# Mutational analysis of a minibinder against Levilactobacillus brevis holo-[acyl-carrier-protein] synthase

The starting design was a 63-residue minibinder that rested its third and fourth helices against the holo-[acyl-carrier-protein] synthase of Levilactobacillus brevis. All structures and binding effects described here, however plausible, were computed and not measured.

Target sequence: MIYGTGIDITDLKRVQRVVERQPRFLTKVLTPNERVDYQKLSGQRALEFIAGRWSAKESYSKAMGTGIGATVTFQDIEIRDNDAGRPVVRRQPFGGIAHVSISHTETVVMTQVILERGNESW

Starting design: SEKKEVLIAVAEYIAKYYSDEALEEAFNILSKYFGEDKAKEIVQFLRDSEGDPSMFYAVFVND

Here is the predicted structure of the unmutated complex.
């Protein structure tokens, strides 16, 4: 059963300006493990990474719901690539299953999160 | 806290009324609560983020 869905579109240049001048943005948004992944990247790929994770966590927050999502923090959500290079939610506050998709153009990143809660058998 | 409430109010105001005049007003208010150096940093972030309140909350409001 779908618990919620969220989508986000984020401008890459806006993220670039923020990251360049406010390093706290990186440490507030990325978990320690995600920062390790970020540090292996450079240039445009590093920008796409932080923008993608920011946007995906925004989508996650929207999927949790407006008022109820107030308890979700960026450090509570960890998204890392699997061996196939696809982003996977590794840690989260939601008790069900989270699905994430991340795409980008030259100028924007778009993400979607779908949260599922299975029916319990008796 | 009063300081967190001021940050939230500034973020919401700028999100709605983004302009050079609004940013100058934000600087004056923030200077009273945080000092001029910190107020400059916060106003520069408002410029860099183009008044995006979610980014502001992530950096300055949320723990």
């Amino acid at each position: 059963m779908i618990y919620g869905t969220g989508i986000d579109i984020t401008d890459l240049k806006r993220v670039q300006r923020v990251v360049e001048r406010q390093p706290r943005f990186l440490t507030k948004v990325l978990t320690p493990n995600e920062r390790v992944d970020y540090q292996k990247l450079s240039g445009q790929r590093a920008l796409e990474f932080i923008a993608g994770r920011w946007s995906a966590k925004e989508s996650y927050s929207k999927a949790m719901g407006t008022g109820i999502g107030a308890t979700v923090t960026f450090q509570d959500i960890e998204i890392r690539d699997n061996d196939a290079g696809r982003p996977v939610v590794r840690r989260q506050p939601f008790g069900g299953i989270a699905h994430v998709s991340i795409s980008h153009t030259e100028t924007v990143v778009m993400t979607q999160v779908i949260l599922e809660r299975g029916n319990e058998s008796w | 806290s009063e300081k967190k409430e001021v940050l939230i109010a500034v973020a919401e105001y700028i999100a709605k009324y983004y302009s050079d005049e609004a940013l100058e007003e934000a600087f004056n208010i923030l200077s009273k609560y945080f000092g001029e150096d910190k107020a400059k940093e916060i106003v520069q972030f408002l410029r860099d983020s183009e008044g995006d309140p979610s980014m502001f909350y992530a950096v300055f409001v949320n723990d």

From binder helix 3, Phe45 lay against target Val18 and Gln22, and Glu41 hydrogen-bonded to that glutamine. Binder Asp48 and the loop residues Glu50 and Asp52 formed salt bridges with target Arg14, Arg17 and Arg21. In helix 4, binder Ser54, Met55, Ala58 and Val59 covered a largely aromatic target surface that included Phe25, Trp54 and Phe74. Each step mutated the current lead, the best design up to that point, and was compared with it.

Step 1. As a result of E41Y/S54D, predicted affinity decreased. Binder Tyr41 kept the glutamate's hydrogen bond to target Gln22 and added packing against it, while binder Lys38 was no longer near the like-charged target Arg24. In helix 4, Asp54 still touched target Trp54 but also brought its carboxylate up against target Glu58. Repulsion between these acids may have outweighed any gains, although the mutations were not tested separately.

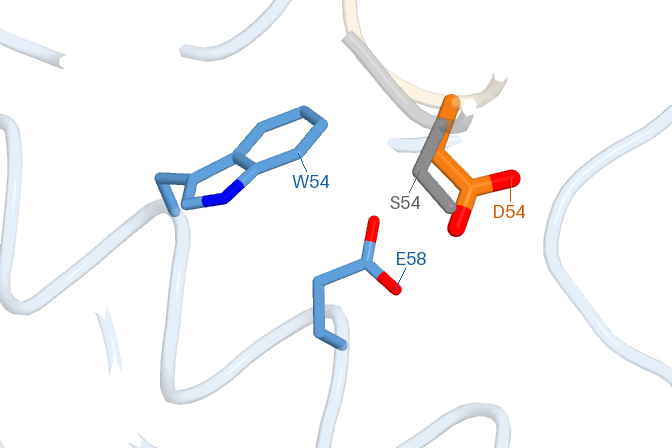
S54D beside target Trp54 and Glu58, with the old side chain in gray, the new one in orange and target residues in blue. Each close-up shows one of several predicted models, with close polar atoms joined by dashes; some don't hold up in repeat predictions, and the text doesn't count them.

Step 2. The modeling suggested that K38W/D52Y greatly loosened binding relative to the current lead. The variant could not be placed reliably on the target, so its contacts were unknown. Binder Lys38 had sat near target Arg24, whereas Asp52 had formed a salt bridge with target Arg14. Losing that charge pair was a plausible cause, as was the bulk of two new aromatic rings.

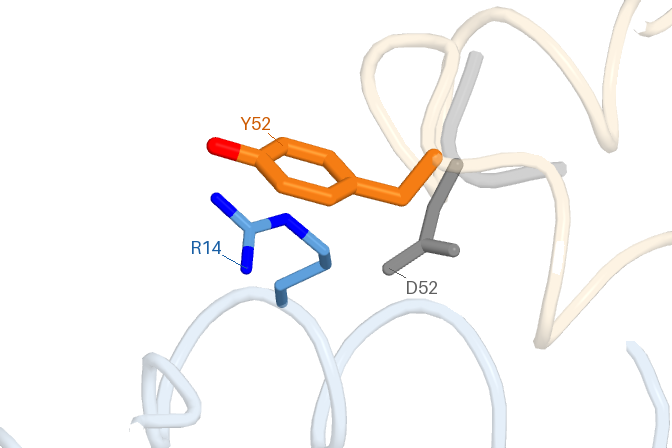
Binder mutation D52Y with target Arg14.

Step 3. D48N/D63E appeared to impair predicted binding severely, and no dependable binding mode emerged. Binder Asp48 had lain against target Arg17 and Arg21, making a backbone hydrogen bond to the first and a salt bridge to the second. Asparagine has nearly the same shape but lacks the charge, which pointed to the salt bridge. A contribution from lengthening the terminal Asp63, which had made a backbone hydrogen bond to target Lys28, could not be excluded.

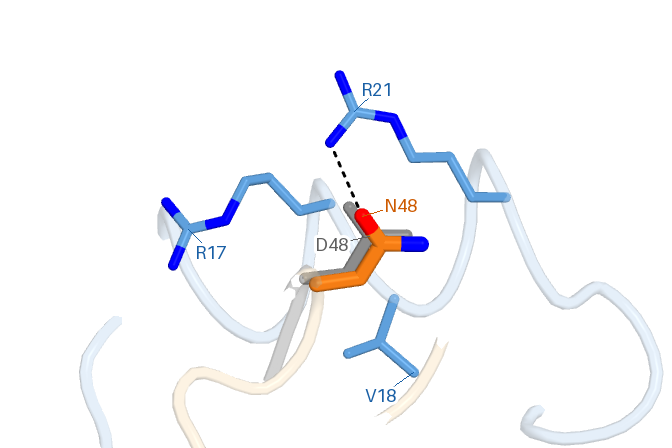
D48N with target Arg17, Val18 and Arg21.

Step 4. With Q44H/F60Y, computed binding went down. His44 in binder helix 3 leaned on target Arg21, as the glutamine had. In helix 4, Phe60 had only grazed target Gln22 and Arg24, and the hydroxyl of Tyr60 added a hydrogen bond to Gln22. These contacts did not explain the decline.

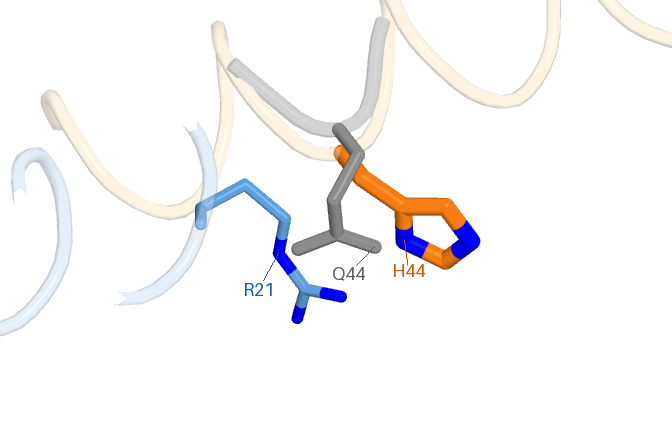
Q44H next to target Arg21.

Step 5. With F45N, the predicted affinity of the binder for the target fell sharply, and the complex could not be modeled with confidence. The ring of binder Phe45 had covered target Val18 and Gln22. Because this mutation was made alone, the loss could be assigned to position 45, where a small polar amide presumably could not replace a broad nonpolar surface.

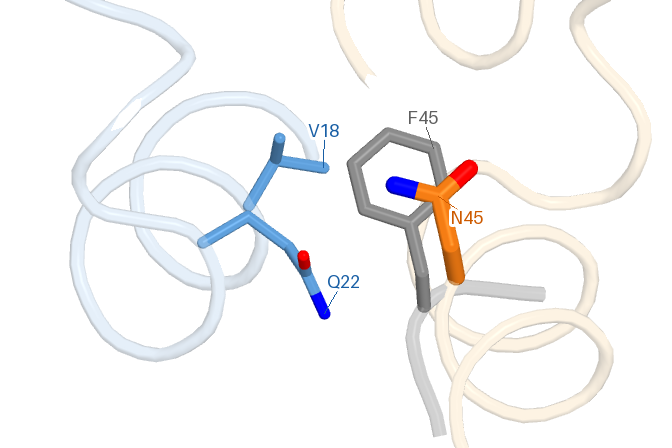
F45N with target Val18 and Gln22.

Step 6. As a result of Q44K/F45H, expected affinity decreased steeply, again without a trustworthy model of the complex. Histidine retained a ring at binder position 45, but a smaller and more polar one than had lain on target Val18. Lysine introduced a positive charge where binder Gln44 had touched target Arg21. Either could have been harmful.

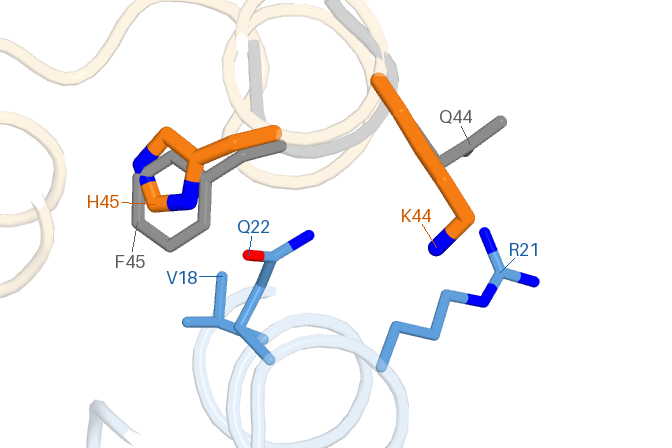
Q44K/F45H with target Val18, Arg21 and Gln22.

Step 7. The modeled complex suggested that K38Y/S54N tightened binding. Replacing binder Lys38 removed a positive charge near target Arg24, which Tyr38 merely brushed. Binder Asn54 kept the serine's contact with target Trp54 and also reached target Glu58, forming a hydrogen bond. Unlike the aspartate of step 1, a neutral amide can donate a hydrogen bond to this carboxylate without repelling it. The two effects could not be separated, and both mutations entered the current lead.

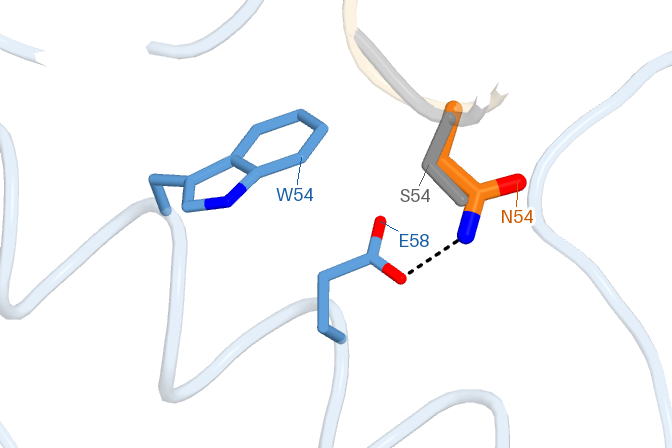
S54N with target Trp54 and Glu58.

Step 8. D48K appeared to impair predicted binding greatly, leaving the binder's position unresolved. In the current lead, Asp48 touched target Arg17, Val18 and Arg21 and was salt-bridged to Arg21. Reversing its charge presumably turned attraction into repulsion between two arginines, in line with step 3.

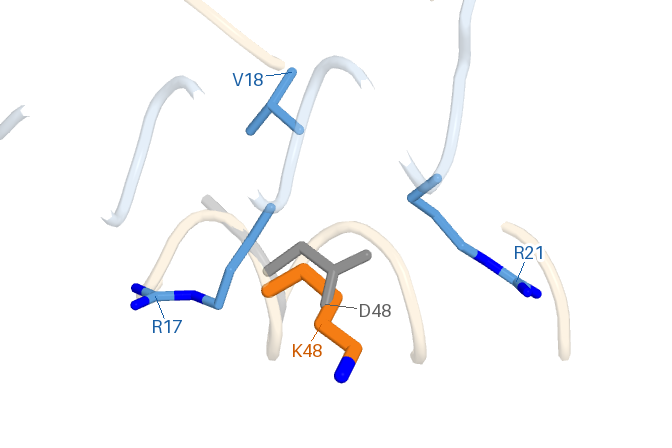
D48K with target Arg17, Val18 and Arg21.

Step 9. Computed binding went far down with F45W/N62D, and no reliable arrangement was found. Tryptophan is aromatic but may have been too large for the space binder Phe45 occupied against target Val18 and Gln22. Near the binder's C-terminus, Asn62 had made a backbone hydrogen bond to target Lys28 and another bond to the backbone of target Ile68. Aspartate lacks the amide's hydrogen-bond donor, which offered a second explanation.

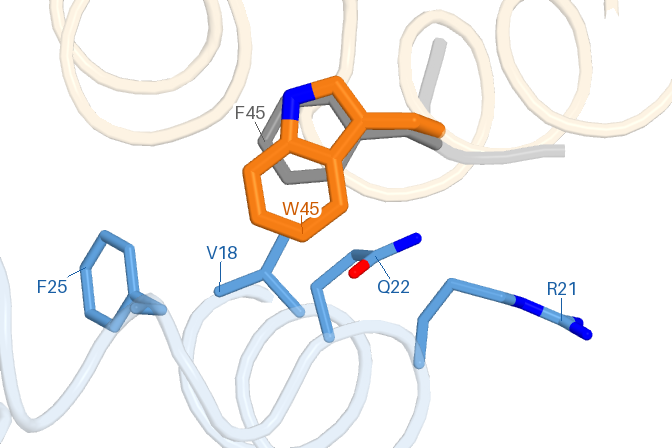
F45W with target Val18, Arg21, Gln22 and Phe25.

Step 10. With F45K/N54F, predicted affinity fell markedly, and the variant had no well-defined placement. Lysine replaced the binder's ring over target Val18 with a flexible, positive side chain near an arginine-rich helix. Phenylalanine at binder position 54 added bulk and could not supply the hydrogen bond to target Glu58. Their separate costs were unknown.

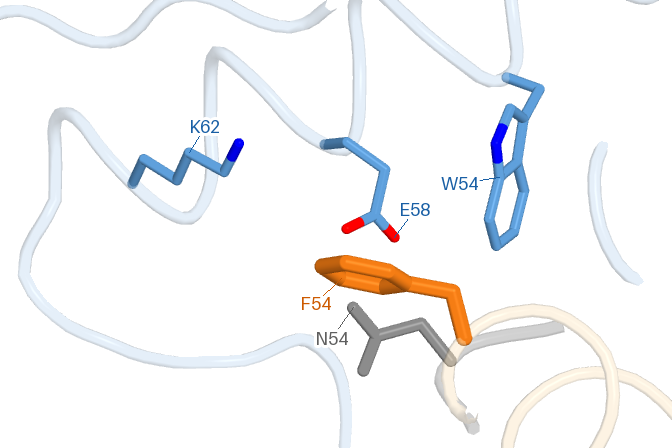
N54F laid onto the earlier design's pose, with target Trp54, Glu58 and Lys62.

Step 11. As a result of F60Y/N62H, predicted affinity increased. Binder Tyr60 again hydrogen-bonded to target Gln22. Binder His62 preserved the asparagine's bonds to target Lys28 and the Ile68 backbone, and also lay against Ile68. The imidazole thus seemed to add contact surface without sacrificing polar interactions. F60Y had also been part of the decline in step 4, so its own effect remained uncertain. Both mutations were carried forward.

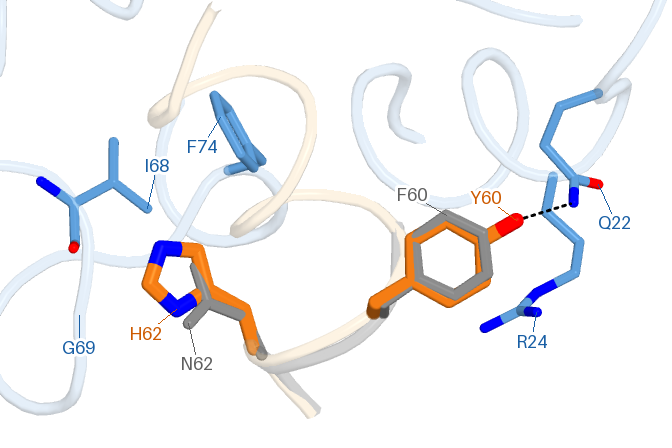
F60Y/N62H with target Gln22, Arg24, Ile68, Gly69 and Phe74.

Step 12. The modeled complex suggested that Y13E/E50G loosened binding. Position 13, in binder helix 1, had no consistent target contact before or after. Binder Glu50, although near the like-charged target Asp11, had formed salt bridges with target Arg14 and Arg17, whereas Gly50 scarcely reached Arg14. The salt bridge from binder Asp52 to Arg14 also disappeared. Loss of these charge pairs, perhaps with a more flexible loop, was the likelier cause.

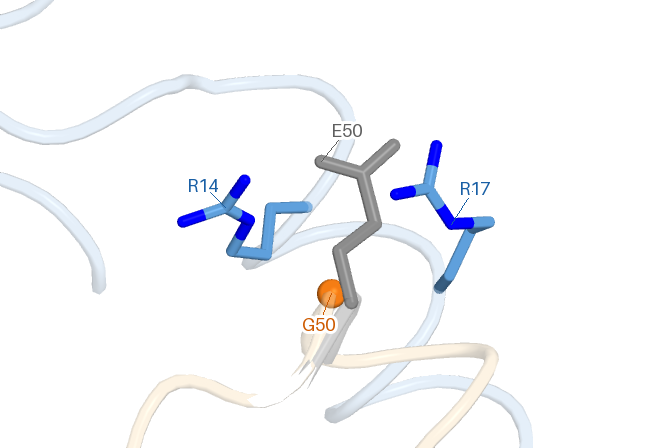
E50G with target Arg14 and Arg17.

Step 13. E25K appeared to improve predicted binding. This position in binder helix 2 made no sustained contact with the target as either glutamate or lysine, so the interface did not explain the gain. An indirect effect on the binder's fold or charge distribution was possible. The mutation was retained in the current lead.

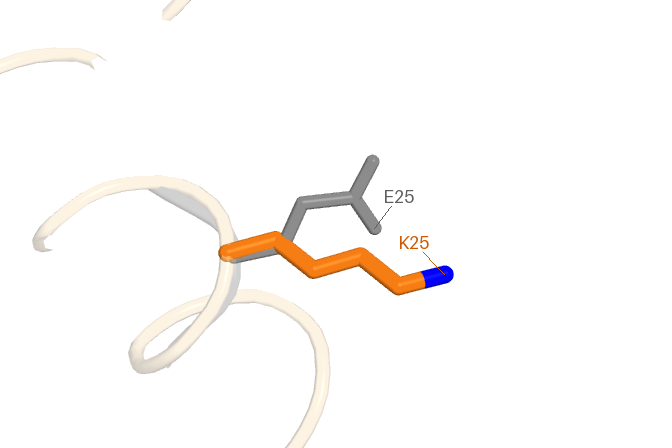
Binder mutation E25K, with no target residue close enough to be drawn.

Step 14. With D48Y, computed binding went down substantially. Binder Tyr48 kept the backbone hydrogen bond to target Arg17 and the packing against Arg17, Val18 and Arg21. However, the salt bridge to Arg21 was gone, and binder Gln44 no longer touched that arginine. Together with the asparagine and lysine variants, this suggested that position 48 needed its negative charge and that packing could not compensate.

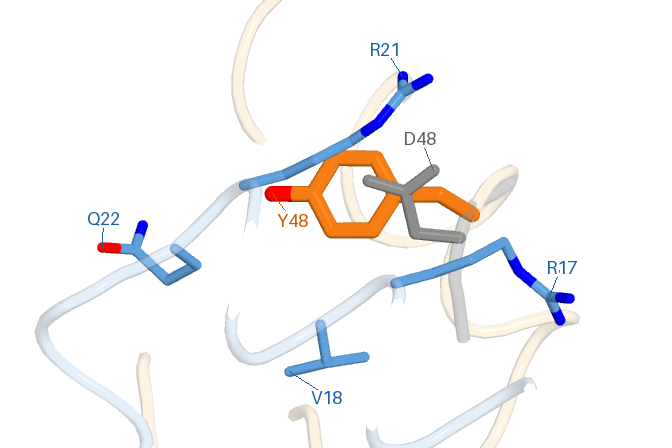
D48Y with target Arg17, Val18, Arg21 and Gln22.

Step 15. With Q44V/Y60E, expected affinity fell heavily, and no credible complex was obtained. Valine is shorter than the binder glutamine that had reached target Arg21, and it is less suited to a helix. Glutamate removed the ring of binder Tyr60 and the hydroxyl that had bonded to target Gln22. The loss could not be attributed to either alone.

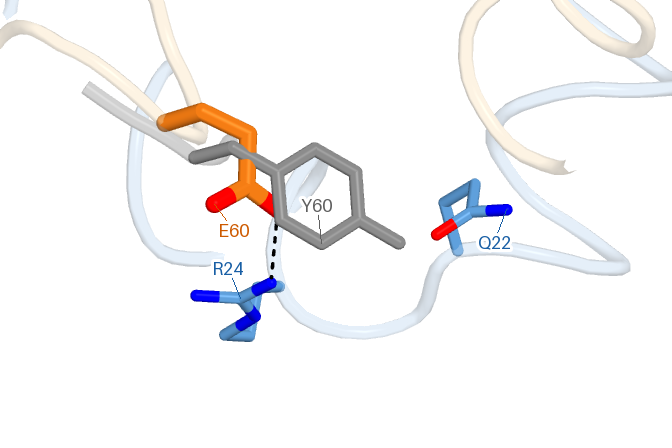
Y60E with target Gln22 and Arg24.

Step 16. As a result of F45L/H62Q, predicted affinity decreased greatly. Binder Leu45 still touched target Val18 and Gln22. Binder Gln62 remained bonded to target Lys28 but exchanged its Ile68 contacts for packing against target Thr73 and Phe74 and bonds to the backbones of Lys28 and Phe74. Binder Tyr57 now met target Ile68, and binder Asp52 pressed against target Arg14 while approaching the like-charged Glu58. Helix 3 lost three binder-to-target contacts: Glu41 to Gln22, Asp48 to Val18 and Ser49 to Arg14. This pattern suggested that the binder had shifted, though either mutation could have been responsible.

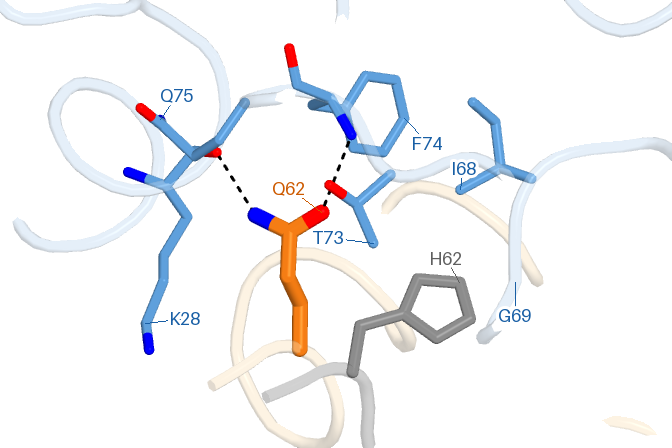
H62Q with target Lys28, Ile68, Gly69, Thr73, Phe74 and Gln75.

The best design overall came from step 13 and carried E25K/K38Y/S54N/F60Y/N62H. Its predicted binding was far better than that of the starting design, and its interface was modeled with confidence. In this model, binder Glu41 also formed a salt bridge with target Arg24, while binder Asn54 touched target Trp54 and Glu58 without the hydrogen bond seen earlier.

Final design: SEKKEVLIAVAEYIAKYYSDEALEKAFNILSKYFGEDYAKEIVQFLRDSEGDPNMFYAVYVHD

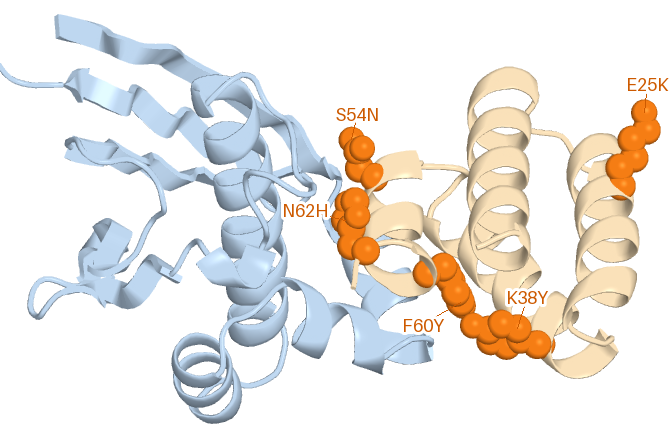
The final complex, with the target in pale blue, the binder in pale orange and side chains that differ from the start as orange spheres.

Overall, the predictions favored a binder that met target Arg14, Arg17 and Arg21 with acidic side chains at positions 48, 50 and 52, the evidence being clearest for Asp48. They also favored phenylalanine at binder position 45, over target Val18 and Gln22. Every variant that replaced it fared far worse, although only asparagine was tested alone. Binder Met55, Ala58 and Val59 supplied nonpolar packing against the target's aromatic residues but were never varied.

Around this core, paired mutations supported a neutral amide at binder position 54 beside target Glu58, an uncharged residue at 38 near target Arg24, tyrosine at 60 bonding to target Gln22, and histidine at 62 against target Ile68. Binder Gln44 and Glu41 were retained, and Lys25 was favored for reasons the contacts did not reveal. The predictions argued against removing the acids that faced the arginines, placing like charges across the interface, or changing the size or polarity of the side chain at position 45.